# Exploring a minibinder against Mucin-6

Our target is human Mucin-6 (MUC6): GHCSLEGGSFVTTFDARPYRFHGTCTYILLQSPQLPEDGALMAVYDKSGVSHSETSLVAVVYLSRQDKIVISQDEVVTNNGEAKWLPYKTRNITVFRQTSTHLQMATSFGLELVVQLRPIFQAYVTVGPQFRGQTRGLCGNFNGDTTDDFTTSMGIAEGTASLFVDSWRAGNCPAALERETDPCS

Our starting minibinder is: SMKRIRVYIEVEGDPEKAEDLALKIEEIAKELGVEVFVFVREEDGKLVVVILVEGDEEKVKEFLERVREILKELGAKVEVEEEEL

A model of the two together, with the target as the first chain:
Amino acid sequence: GHCSLEGGSFVTTFDARPYRFHGTCTYILLQSPQLPEDGALMAVYDKSGVSHSETSLVAVVYLSRQDKIVISQDEVVTNNGEAKWLPYKTRNITVFRQTSTHLQMATSFGLELVVQLRPIFQAYVTVGPQFRGQTRGLCGNFNGDTTDDFTTSMGIAEGTASLFVDSWRAGNCPAALERETDPCS
Amino acid sequence: SMKRIRVYIEVEGDPEKAEDLALKIEEIAKELGVEVFVFVREEDGKLVVVILVEGDEEKVKEFLERVREILKELGAKVEVEEEEL
């Protein structure tokens, strides 16, 4: 299964459903029981320098009980806040420079992440067949059916990308807080 | 010093309550200046709100106290797993 995060906040799900959103939060891309130690893959979006309404990918985060691996647009890789030289290995994960413009995170559990650093920061997620029907998040549920790829974190299938994306927030989101609560926070 | 703590909160089968709790937790994190990742997952037919909080030790302690106050009123099951940076 393949999921892509491309310029202008464009996403294509594991079931090949394309959508676009505008957001400045951290979002869950992928959760699955197939990821060890409560693993989750997340994406961080921020405003682009072009337009106030435009957003773009600025980092990808793999979070588990033991690790917080961050690959950011400044081309720095960290684990638990410490910068790491590449190639960087844990027991199950290797992060290395694939080409002059691409980094790769390879794992023993069927997840592969390729990050294009230049000319535009983009990410490509690949999962093995054991993930079929067992994913949740912005990359969809990988069940071969595009009609329910916009399933929220609460299990509700939505017809719009915006409601779906908002449900998968995983970090402080100034826009969401301003809509619901104190705008001065 | 920096603290990183993971909290699991079991919420009885009401997705709206789980979302409301997640939003309140995010508000507290913003007020105290701690970084938080909050997400919901389903486990054995139950909704579990998962929190990863990271920040200054004293502020993380205050965050946890305020979260515990909310949970005390709800009667929710709480497990705390502490991870040092």

Every structure and binding outcome here comes from computation, not from experiment.

## Trial 1: R to W at position 4, R to E at position 41

We begin with two substitutions in the binder's strands, R to W at position 4 and R to E at position 41. Predicted affinity for this variant stays just as poor. Neither it nor the starting design settles reliably onto the target, so we have no contacts to compare. The starting design remains our template, the best design so far and the one we build on.

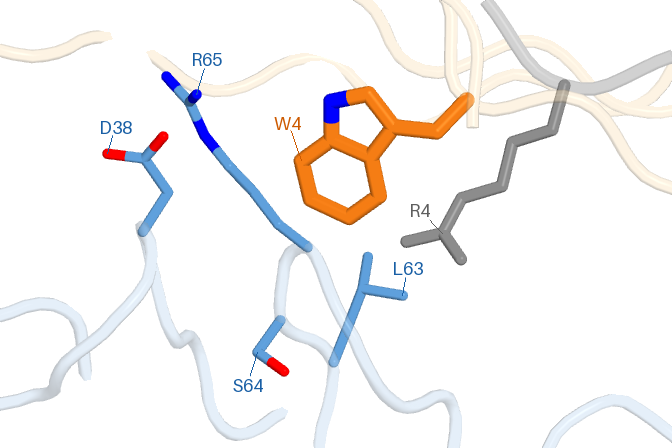
R to W at position 4 near target D38, L63, S64 and R65, with the old binder overlaid on the new pose, the old side chain gray, the new one orange and target residues blue. The close-ups each come from a single predicted structure, whose polar contacts are dashed; a bond that most other predictions lack is treated as absent in the text.

## Trial 2: A to I at position 18, E to Y at position 26, L to W at position 52

Next come A to I at position 18 and E to Y at position 26 in the first helix, with L to W at position 52 in the third strand. I'd call this combination a big winner for predicted binding.

The binder now has a defined place on the target. Its I18 rests against target M154, and its W52 against target L63 and K68. Binder Y26 lies on target G171 and N172, hydrogen bonding to the glycine's backbone. The larger nonpolar surfaces plausibly anchor the binder, though we cannot divide the credit. All three enter the template.

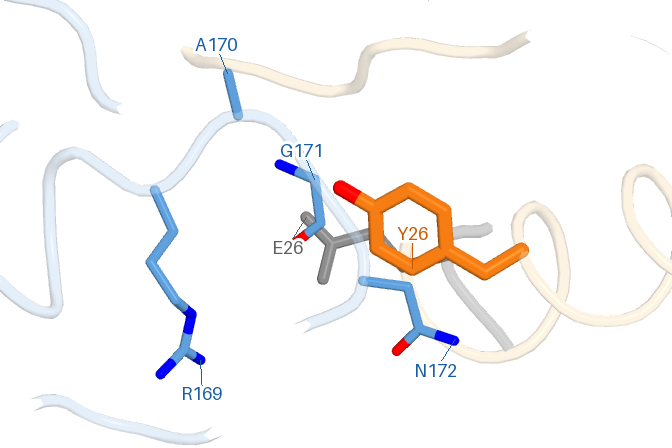
E to Y at position 26, with target R169, A170, G171 and N172.

## Trial 3: F to W at position 37, R to Y at position 41

In the second strand, we try F to W at position 37 and R to Y at position 41. This binder is predicted to engage the target less tightly than the template does.

Binder W37 keeps the phenylalanine's contacts with target M42, L63 and K68 but loses target T26. Binder R41 touches target Q31 and forms a salt bridge with target D38, whereas the tyrosine lies against target R136, S153 and W168. Binder Y8 and E10 also lose their hold on target R65. The bulky rings may shift the sheet, but either could be responsible. We keep neither.

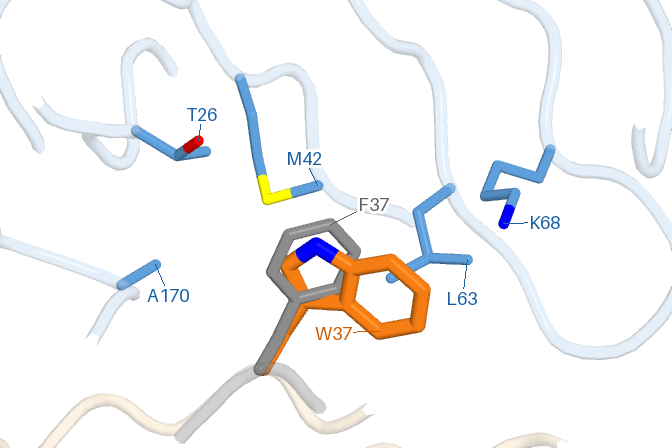
F to W at position 37, with target T26, M42, L63 and K68.

## Trial 4: F to Y at position 37, V to I at position 40

Now take F to Y at position 37 and V to I at position 40. Predicted affinity stays about the same. Binder Y37 retains the old ring's contacts, reaches target A170 and hydrogen bonds to target K68. Binder I40 adds target M154, but binder R41 loses its salt bridge. Gains and losses may cancel, and the template stands.

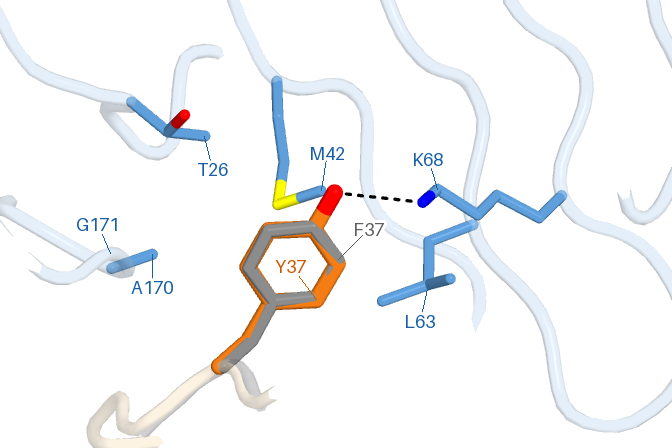
F to Y at position 37, with target T26, M42, L63, K68 and A170.

## Trial 5: Y to W at position 8, D to E at position 20, K to E at position 30

This trial combines Y to W at position 8, D to E at position 20 and K to E at position 30. I'd call the set roughly neutral for predicted binding.

In the binder's first strand, Y8 touches only target R65, while W8 also covers target D38, L63 and S64. On the helix, position 20 still has no steady partner, and binder E30 just grazes target N172. The broader contact brings no evident benefit here, so we keep the template.

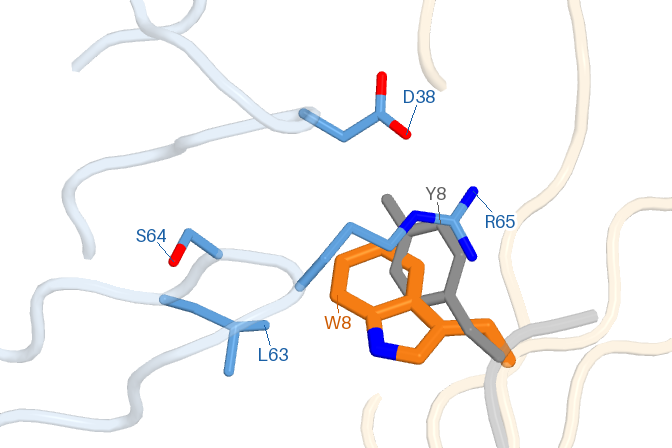
Y to W at position 8, with target D38, L63, S64 and R65.

## Trial 6: V to I at position 40

Here is V to I at position 40 alone. The binder bearing it is expected to engage the target about as tightly as the template does. Both residues touch target S153 and hydrogen bond to target Q31 through their backbone, a bond that needs no particular side chain. Isoleucine's extra carbon reaches target M154, while binder F39 loses target L63 and binder R41 loses target Q31. Valine stays.

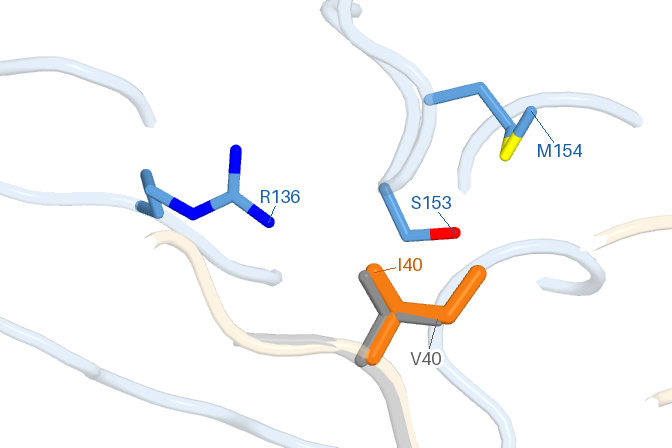
V to I at position 40, with target R136, S153 and M154.

## Trial 7: Y to W at position 8, L to D at position 23

We now pair Y to W at position 8 with L to D at position 23. Predicted affinity goes up.

Binder W8 again spreads across target D38, L63, S64 and R65. In the first helix, where leucine has no steady partner, binder D23 forms a salt bridge with target R169. Since W8 also appears in a neutral trial, I suspect this charge pairing helps, although D23 is not tested alone. Both substitutions join the template.

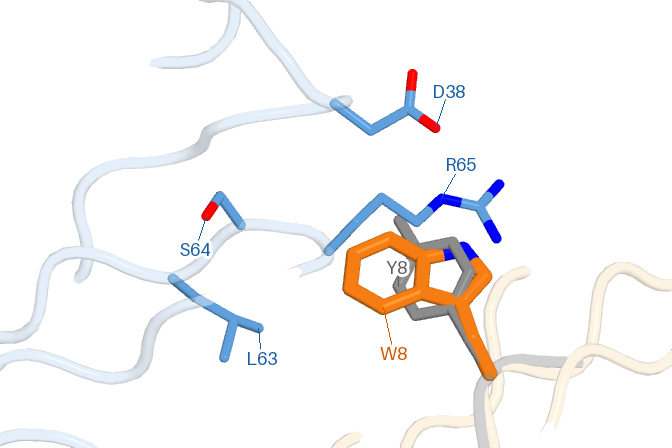
Y to W at position 8, beside target D38, L63, S64 and R65.

## Trial 8: F to Y at position 39, V to I at position 40

Consider two neighbors, F to Y at position 39 and V to I at position 40. I'd call them about neutral for modelled binding. Binder Y39 keeps target I28 and A170 while trading target L63 for M42. Binder I40 gains target M154 as binder E19 loses it. This looks like a reshuffling of contacts, and the template is unchanged.

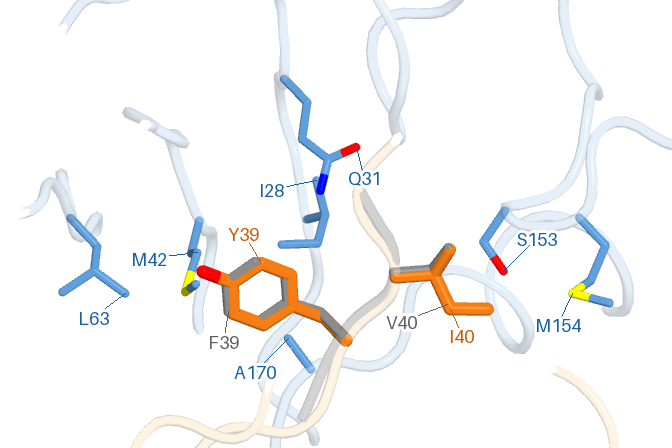
F to Y at position 39 and V to I at position 40, with target I28, M42, L63, M154 and A170.

## Trial 9: E to F at position 19, F to Y at position 39, L to V at position 64

Next are E to F at position 19, F to Y at position 39 and L to V at position 64. This binder is predicted to hold the target about as tightly as the template does. Binder F19 lacks the glutamate's contact with target M154, and binder Y39 touches the same residues as phenylalanine. Position 64, in the second helix, has no steady target contact either way. We carry none forward.

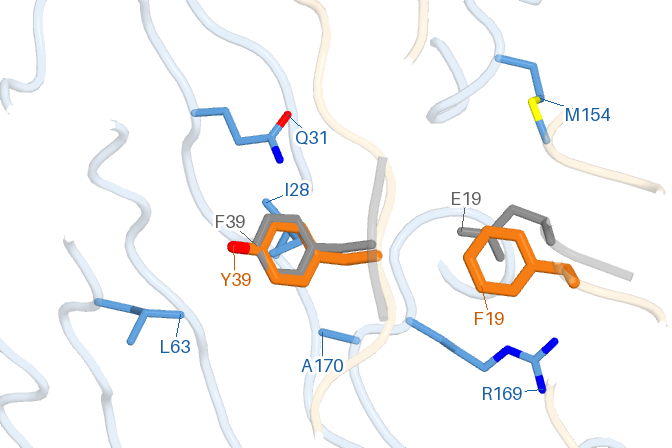
F to Y at position 39 and E to F at position 19, with target I28, L63, M154 and A170.

## Trial 10: E to F at position 19, D to E at position 20, V to I at position 40

Now we combine E to F at position 19, D to E at position 20 and V to I at position 40. Predicted affinity is essentially unchanged. Binder F19 gives up target M154 and only brushes target S167 and R169. Binder I40 picks up that methionine, perhaps compensating, while binder E20 finds no lasting partner. We stay with the template.

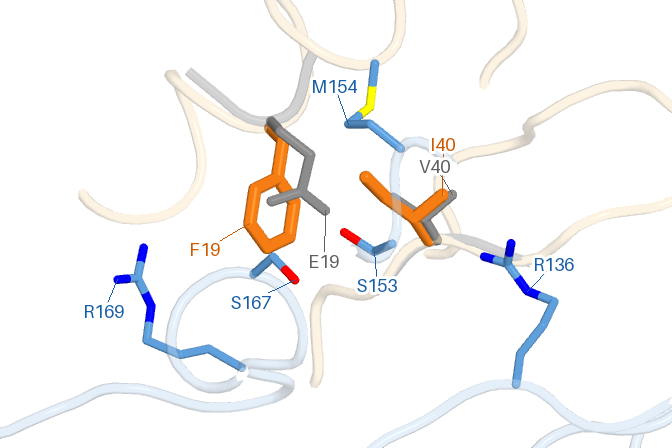
V to I at position 40 and E to F at position 19, with target S153, M154, S167 and R169.

## Trial 11: E to I at position 10

In the first strand, we try E to I at position 10. I'd call this a probable loser for predicted binding. Binder E10 forms a salt bridge with target R65, though it also sits near the like charge of target D38. Isoleucine removes both interactions and adds no steady contact. My tentative reading is that the attraction outweighs the repulsion, and glutamate stays.

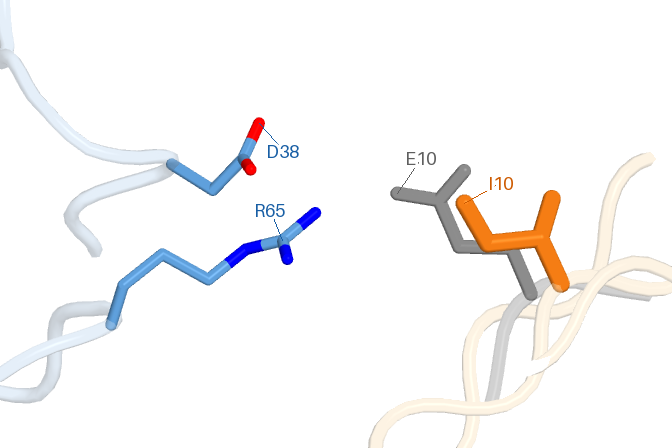
E to I at position 10, with target D38 and R65.

## Trial 12: E to F at position 19, L to A at position 21, K to E at position 30, F to Y at position 39

This trial brings together E to F at position 19, L to A at position 21, K to E at position 30 and F to Y at position 39. The resulting binder is predicted to engage the target slightly more tightly than the template does.

This time binder F19 lies against both target M154 and R169, whose long side chains can suit an aromatic ring. Binder Y39 keeps target I28 and A170, binder E30 skims target N172, and binder A21 has no steady contact. Meanwhile, binder R41 regains target Q31 but loses its salt bridge. F19 and Y39 also occur together in a neutral trial, so the contacts don't fully explain this small gain. All four enter the template.

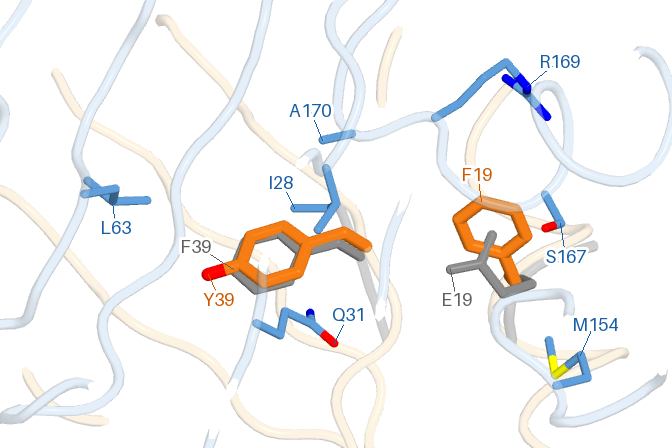
F to Y at position 39 and E to F at position 19, with target I28, M154, R169 and A170.

## Trial 13: W to E at position 8, E to W at position 35

Here we make W to E at position 8 and E to W at position 35. Predicted affinity falls sharply, and the binder can no longer be placed reliably.

In the template, binder W8 covers target L63, S64 and R65, while binder E35, in the second strand, forms a salt bridge with target K68. Removing both a broad ring and a charge pair plausibly unseats the sheet, though we cannot say which matters more. We discard both substitutions.

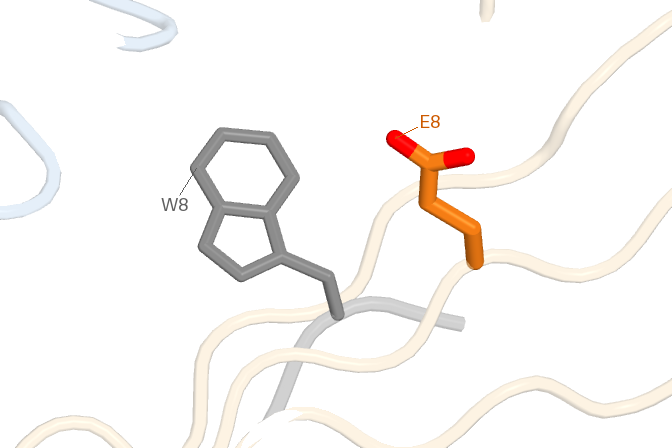
W to E at position 8, with the old binder overlaid on the new pose and no target residue near enough to draw.

## Trial 14: Y to N at position 26

Back on the first helix, we try Y to N at position 26. I'd call it about neutral for predicted binding. Asparagine only grazes target G171, giving up tyrosine's hydrogen bond and its contact with target N172. Those interactions apparently contribute little in this template, which keeps its tyrosine.

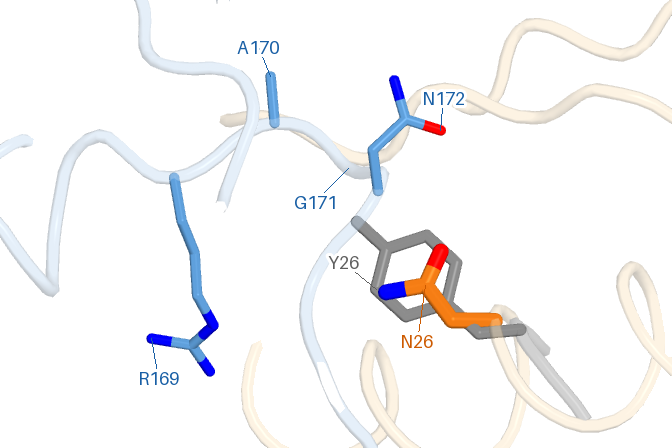
Y to N at position 26, with target R169, A170, G171 and N172.

## The resulting design and what Mucin-6 favors

The best design comes from trial 12, with predicted binding far above that of the start: SMKRIRVWIEVEGDPEKIFDAADKIYEIAEELGVEVFVYVREEDGKLVVVIWVEGDEEKVKEFLERVREILKELGAKVEVEEEEL

It carries the substituted residues W8, I18, F19, A21, D23, Y26, E30, Y39 and W52.

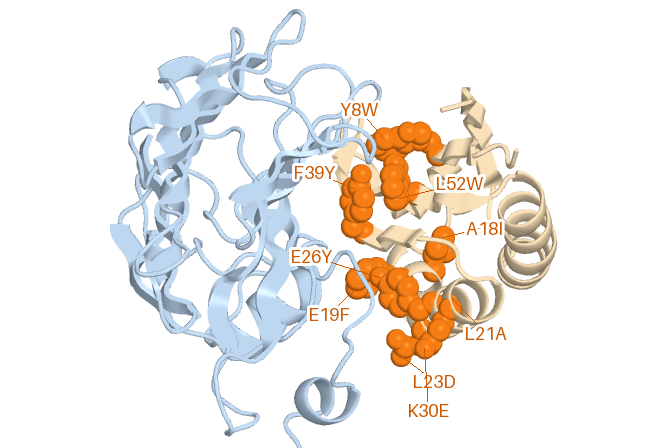
The whole final complex, with the target pale blue, the binder pale orange and side chains that differ from the start as orange spheres.

So what does this target want? The predictions favor an aromatic sheet face, with binder W8, F37 and W52 around target L63, and phenylalanine or tyrosine at position 39 against target I28 and A170. Backbone hydrogen bonds link binder V38 to target A170 and binder V40 to target Q31, with isoleucine doing equally well at position 40.

They also favor acidic partners for the target's positive charges: binder E10 and E81 for target R65, and binder E35 for target K68. Nonpolar binder P15, F19 and L47 gather around target M154. Binder I18 and D23 arrive with improvements, but their contacts are absent from the final interface, and position 26 tolerates losing its ring.

The predictions argue against replacing binder W8 and E35 together, against pairing tryptophan at position 37 with tyrosine at position 41, and probably against removing the acid at position 10.